The target is the transcriptional regulator HTH-type FeoC domain-containing protein from Pseudomonadota.

Target sequence: MIMSDLTSHLRSQGRAALRDLSYRFDTDPEALRGMLELLERKGRVRKLPGGTPCSGCSSCDPVAIELYEWVD

Starting nanobody, numbered sequentially along its chain: EVQLVESGGGLVQPGGSLRLSCAASGFTISNYYNSWVRQAPGKGLEWIGTIDDDGDVYYNPSLKSLVTISRDNSKNTLYLQMNSLRAEDTATYYCAADRLAYSRRDGPNVSYWGQGTTVTVSS

Nothing here rests on measurement; every structure and outcome is a prediction.

For the T50F+Y58W candidate, binding was predicted to be worse than for the starting design. In the binder's CDR2 loop, Phe50 reached beyond target Leu38 to Met3 and Met35, while binder Trp58 lost the tyrosine's hydrogen bond to target Arg41 and its contact with Glu37. The added hydrophobic contact apparently did not offset the costs.

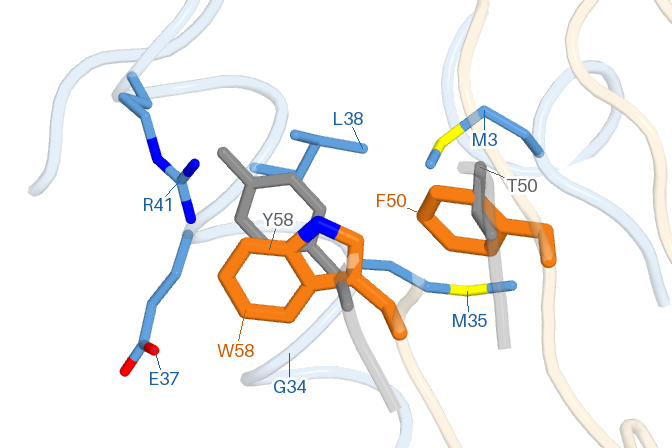
T50F+Y58W is shown near target Met3, Met35, Leu38 and Arg41, with old side chains gray, new ones orange and target residues blue. Dashes in these pictures mark polar contacts in a single prediction; the discussion ignores those that don't recur across predictions.

Against the starting design, G107S+S111G was computed to be worse. Binder residue 107 only grazed target Arg11 either way, but binder Gly111 lacked the hydroxyl that had bonded to target Ser4. Binder Asn109 also lost hydrogen bonds to target Ser4 and Ser8, suggesting a loosened polar network.

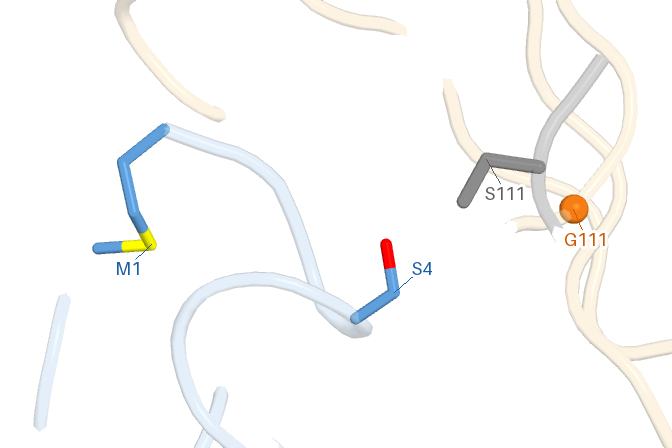
S111G is shown beside target Met1 and Ser4.

D98V+L100Y was a large predicted setback. Binder Leu100 had rested against target Met3 and Ser4, with binder Asp98 just within their reach. The candidate could not be placed reliably on the target, so no new contacts explained the drop.

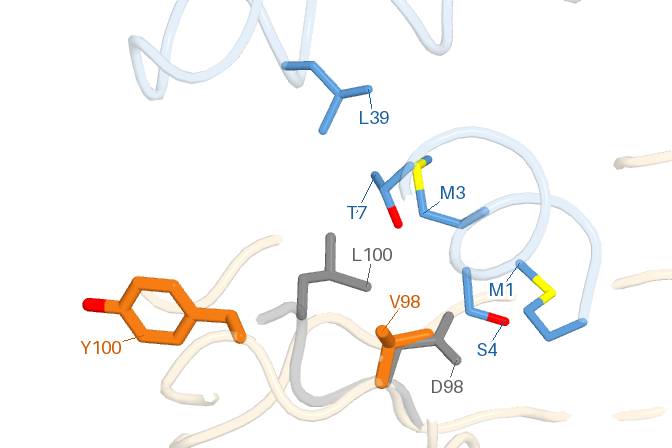
D98V+L100Y is overlaid on the earlier pose near target Met3 and Ser4.

With Y102V+S111P, the interface was predicted to bind about the same. Binder Val102 lay against target Arg44 as the tyrosine had. Binder Pro111 gave up the hydrogen bond to target Ser4, perhaps offset by a new backbone bond between binder Leu45 and target Met1. Neither edit was kept.

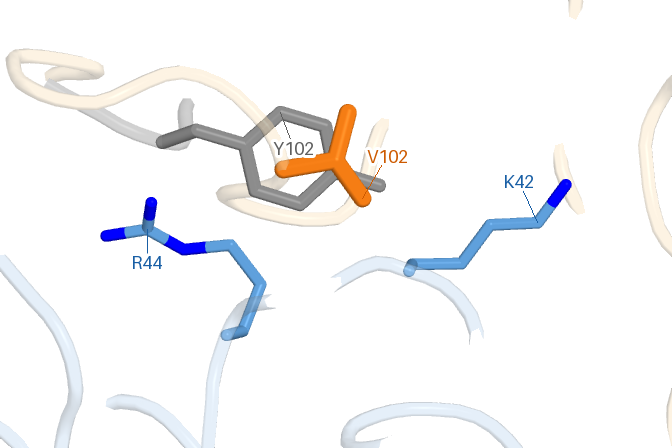
Y102V is shown near target Lys42 and Arg44, with the old binder overlaid on the new pose.

Compared with the starting design, T50W+A96V was computed to be far worse. Binder Thr50 had sat against target Leu38, while binder Ala96 had no stable contact. No dependable complex emerged; tryptophan may have been too large to fit against the target helix.

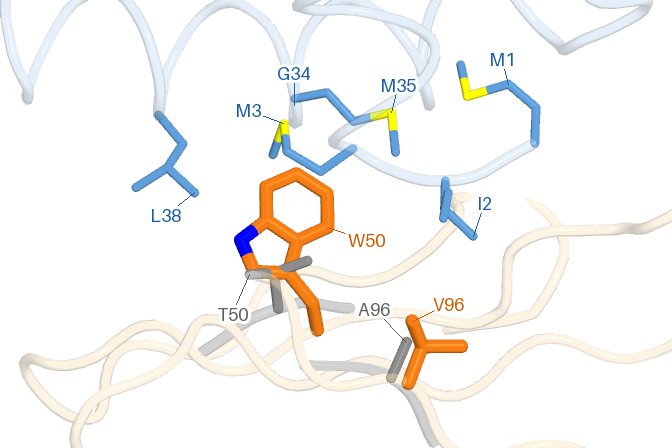
T50W+A96V is shown with target Met3, Met35 and Leu38.

D53A+D56T was modelled as a likely setback. Binder Ala53 lost the aspartate's salt bridge to target Lys42, and binder Thr56 only brushed target Arg41. Alanine has no polar group to offer a lysine, which plausibly accounted for the decline.

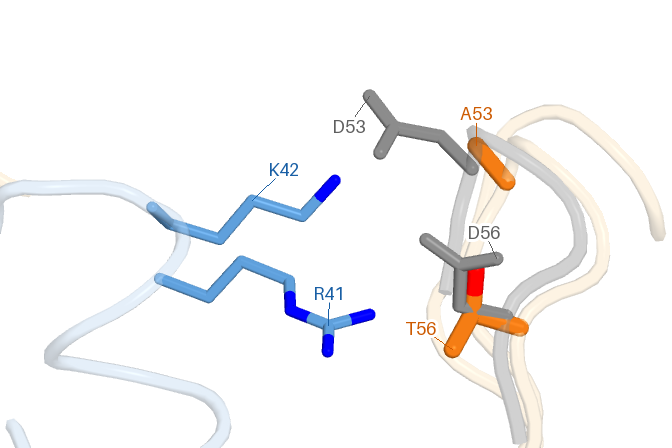
D53A+D56T is shown beside target Arg41 and Lys42.

For D54G+Y102F, modelled binding was essentially unchanged. Binder Gly54 lost a salt bridge to target Lys42, while binder Phe102 added contact with target Thr7 and a backbone hydrogen bond to Arg44. Losses and gains may have cancelled, and the starting design stayed.

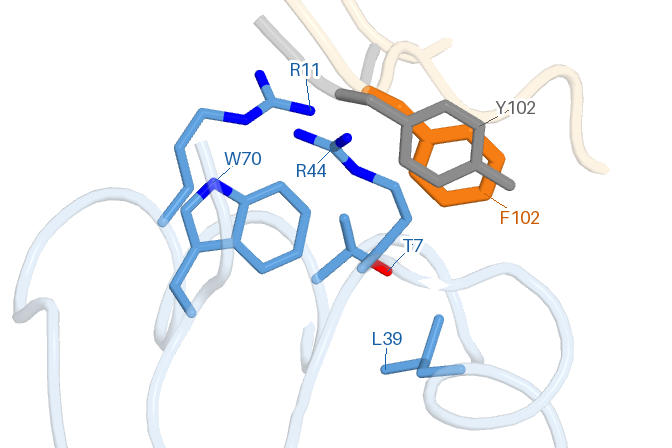
Y102F is shown among target Thr7, Arg44 and Trp70.

Relative to the starting design, D53S+Y102V was predicted to be worse. Binder Ser53 no longer reached target Lys42, and binder Val102 scarcely met target Arg44. Since Val102 had been tolerated earlier, the lost link to Lys42 seemed the likelier cause.

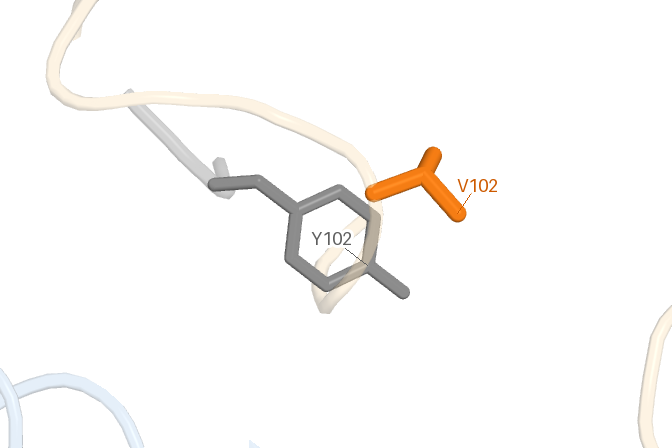
Y102V is shown with the old binder overlaid on the new pose and no target residue close enough to draw.

D52N+Y102F was computed to be a major setback. Binder Asp52 had both pressed against target Lys42 and paired with its charge. The candidate had no trustworthy placement, but the earlier tolerance of binder Phe102 pointed toward the loss of Asp52's charge.

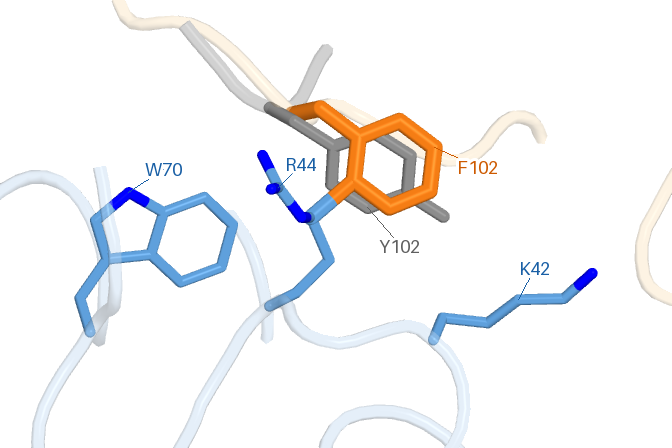
Y102F is shown near target Lys42, Arg44 and Trp70.

For D98E+Y102K, the interface was predicted to bind better. In the binder's CDR3 loop, Asp98 had hardly reached the target, whereas Glu98 contacted target Ile2 and hydrogen-bonded to both backbone and side chain of Ser4. Glutamate's extra methylene probably supplied the reach. Binder Lys102 stayed against target Arg44 and added a backbone hydrogen bond to it. Either edit could have contributed, and the candidate became the best design so far.

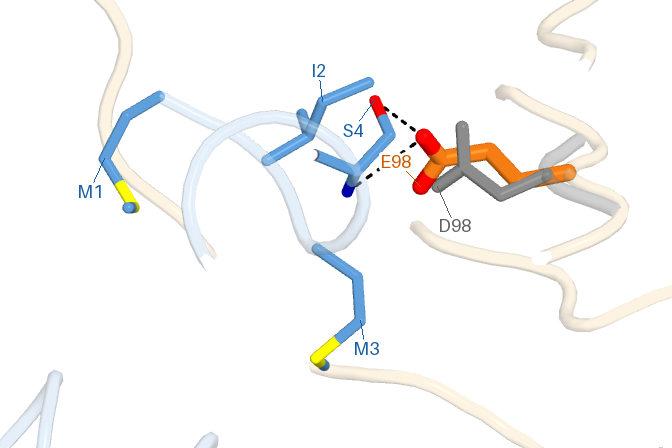
D98E is shown beside target Ile2, Met3 and Ser4.

Against the best design so far, N31T+K102G was computed to be equivalent. Binder residue 31 made no lasting contact either way. Binder Gly102 only skimmed target Arg44, while binder Glu98 gained a hydrogen bond to the backbone of target Met3. The lysine therefore seemed dispensable, although neither edit was adopted.

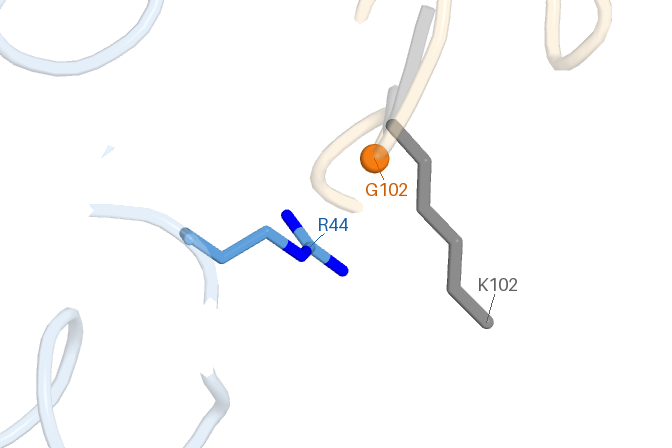
K102G is shown beside target Arg44.

T50W+K102E was a severe predicted setback. The replaced binder residues had touched target Leu38 and Arg44, respectively, and the new complex was too uncertain to interpret. A repeated drop with binder Trp50 supported crowding as a cause, without clearing Glu102.

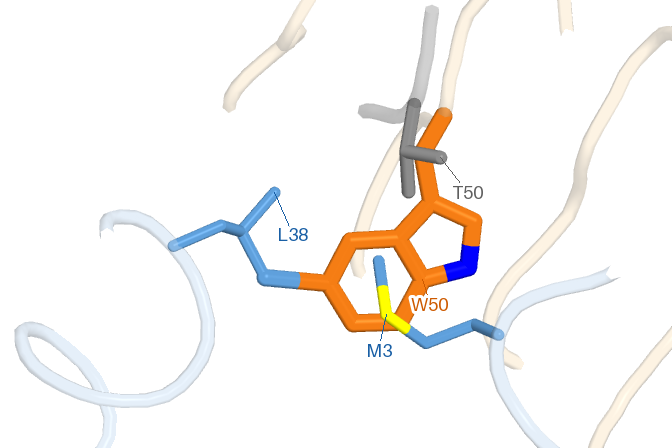
T50W is shown near target Met3 and Leu38.

With T50Y+D53E, binding was expected to be far worse. Binder Thr50 had contacted target Leu38, and binder Asp53 had paired with target Lys42. No reliable arrangement was found. Because glutamate preserved the charge, suspicion again fell on an aromatic ring at binder position 50.

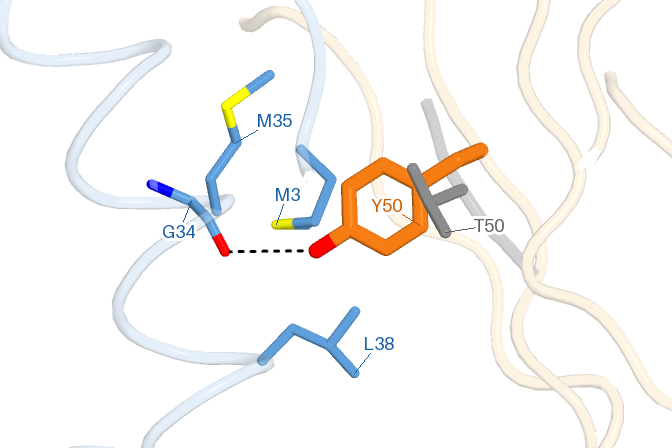
T50Y is shown among target Met3, Gly34, Met35 and Leu38.

Compared with the best design so far, Y58D+N109T was predicted to be worse. Binder Asp58 formed a salt bridge with target Arg41 but lost the ring's contact with Glu37. Binder Thr109 lost the asparagine's hydrogen bonds to target Ser4, Thr7 and Ser8. The new charge pair apparently could not cover those losses.

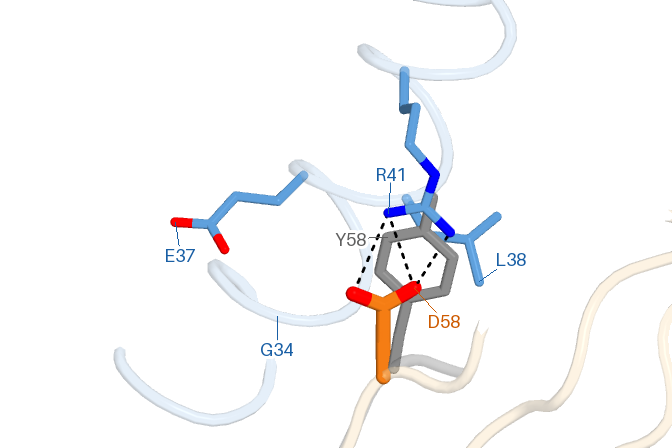
Y58D is shown beside target Glu37, Leu38 and Arg41.

D52E+E98W was computed to be a large setback. Binder Asp52 had formed a salt bridge with target Lys42, and binder Glu98 had engaged target Ile2 and Ser4. The candidate's position on the target was too doubtful for its contacts to be read. Glutamate at position 52 kept the charge but may have been too long, while tryptophan at position 98 put a bulky ring in place of a hydrogen-bond acceptor. Either change could have disturbed the fit.

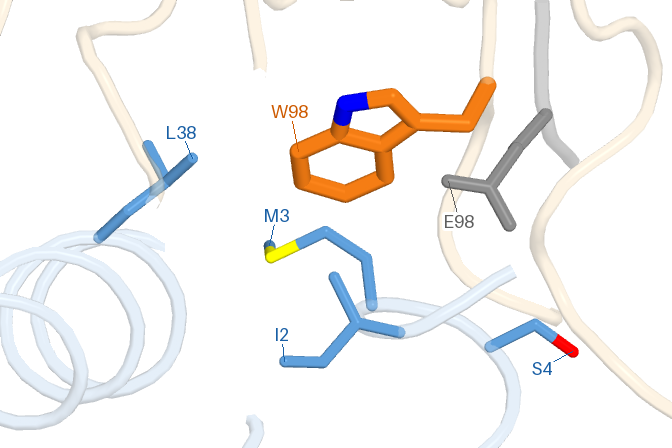
E98W is shown near target Ile2, Met3, Ser4 and Leu38.

For Y33G+Y58R, the modelled interface bound worse. In the binder's CDR1 loop, Gly33 lost the tyrosine's packing against target Leu38 and Lys42. Binder Arg58 paired with target Glu37 but also sat near the positive charge of target Arg41. Lost packing, repulsion or both could have been responsible.

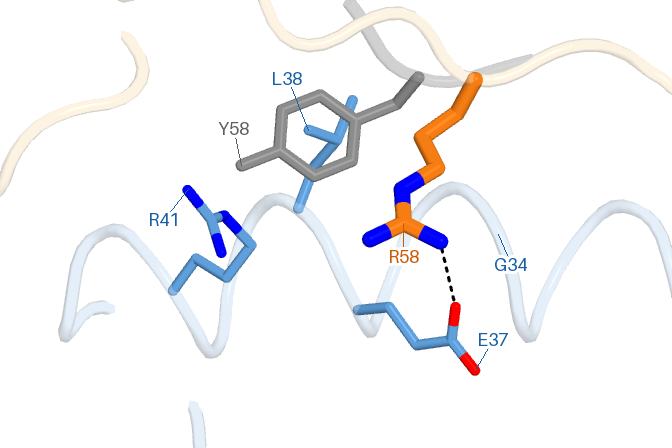
Y58R is shown beside target Glu37, Leu38 and Arg41.

Relative to the best design so far, Y59L+S103P was predicted to be worse. Binder Leu59 lost the tyrosine's faint contact with target Gly34. Binder Ser103 had only grazed target Arg11 and Arg44, whereas Pro103 lay against target Val71 and Asp72. These contacts did not explain the decline, though proline restricts the backbone and may have strained the CDR3 loop.

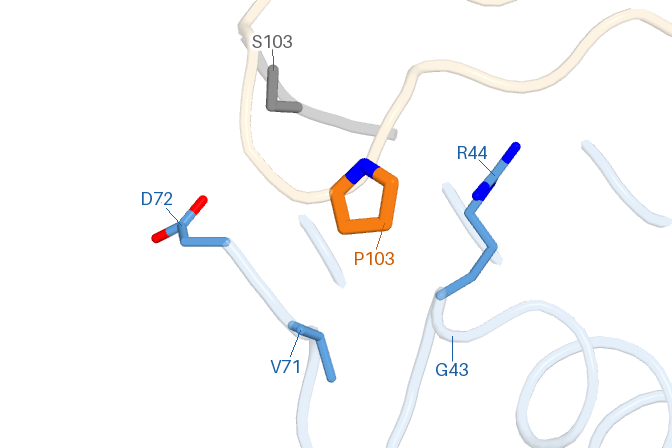
S103P is shown near target Arg44, Val71 and Asp72, with the old binder overlaid on the new pose.

Y58S+R104D was a predicted improvement. Binder Ser58 gave up the ring's contacts with target Glu37 and Arg41, but stayed against Leu38 and hydrogen-bonded to the backbone of Gly34. The smaller side chain may have let its neighbors approach, since binder Asp56 now touched target Leu38 and the backbone of binder Val57 bonded to target Arg41. Binder Arg104 had been at the fringe of target Arg11, a like charge, whereas Asp104 formed a salt bridge with it. The two contributions could not be separated, and both edits joined the best design so far.

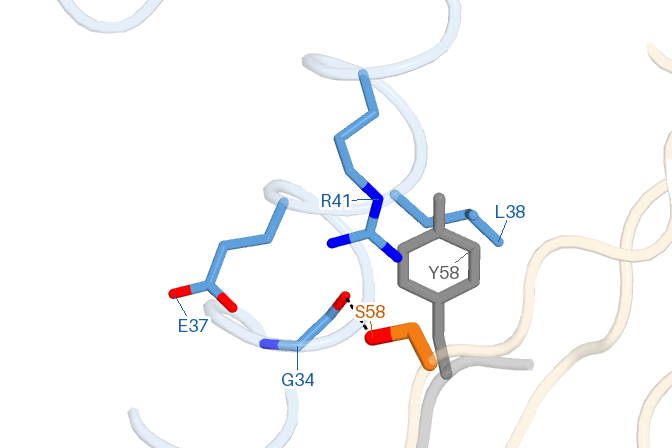
Y58S is shown beside target Gly34, Glu37, Leu38 and Arg41.

With D53Q+S111V, the interface was computed to bind better than that of the best design so far. Binder Gln53 replaced the salt bridge to target Lys42 with a hydrogen bond, preserving a link that alanine and serine had lost. Binder Val111 traded a hydrogen bond to target Ser4 for hydrophobic contact with target Ile2, which glycine had not offered and proline had hardly made. Nearby, binder Asn109 gained a hydrogen bond to the side chain of target Ser4 as binder Glu98 lost one and settled against target Met3. Both edits were kept, although neither had been tested alone.

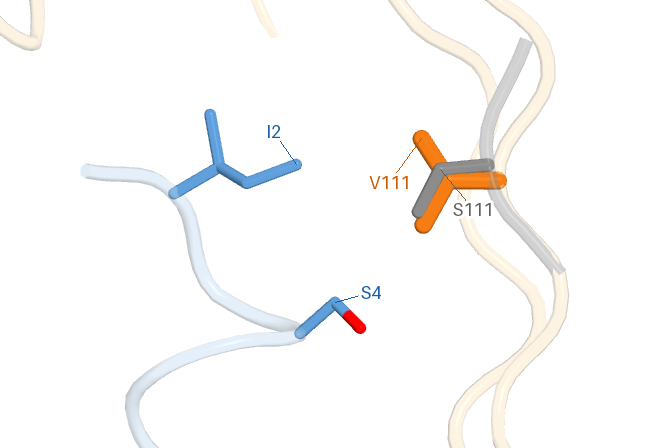
S111V is shown beside target Ile2 and Ser4.

The best design overall carried D53Q+Y58S+D98E+Y102K+R104D+S111V. It was predicted to bind far better than the starting nanobody, and its interface was modelled with confidence.

Final sequence: EVQLVESGGGLVQPGGSLRLSCAASGFTISNYYNSWVRQAPGKGLEWIGTIDQDGDVSYNPSLKSLVTISRDNSKNTLYLQMNSLRAEDTATYYCAAERLAKSDRDGPNVVYWGQGTTVTVSS

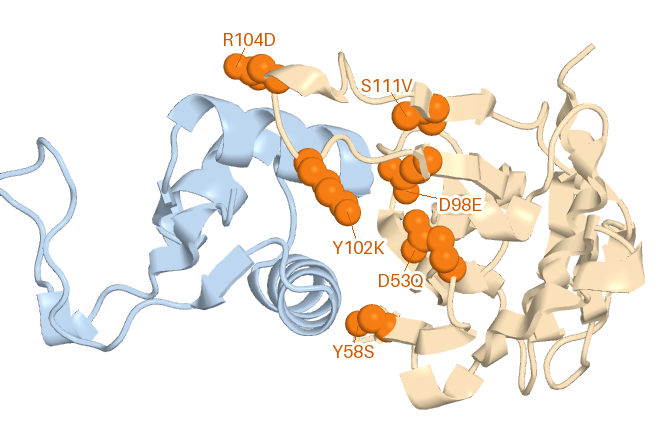
The whole final complex is shown with the target pale blue, the binder pale orange and the side chains that differ from the start as orange spheres.

The predictions favored a binder that met this target's positive residues with acidic or polar side chains. Binder Asp52, Gln53 and Asp54 gathered around target Lys42, with binder Tyr33 resting against it. Asp52 appeared the hardest to replace, position 53 seemed to need a polar group that reached the lysine, and Asp54 looked less essential. Binder Asp56 paired with target Arg41, and binder Asp104 with target Arg11.

Along the target helix bearing Gly34 and Leu38, the predictions favored the small binder residues Thr50 and Ser58, alongside framework Trp47. At the target's N-terminal end, they favored hydrogen bonds from binder Glu98 and Asn109, with hydrophobic Leu100 and Val111 covering target Met3 and Ile2. Binder position 102 accepted several quite different side chains.

The clearest thing to avoid was an aromatic ring at binder position 50, since every candidate with one was predicted to bind worse. Candidates also fared poorly when they replaced binder Asp52, lost the contact from position 53, put hydrophobic residues at position 98, or removed Tyr33 or Asn109. Because the edits always came in pairs, these preferences for single positions remained inferences.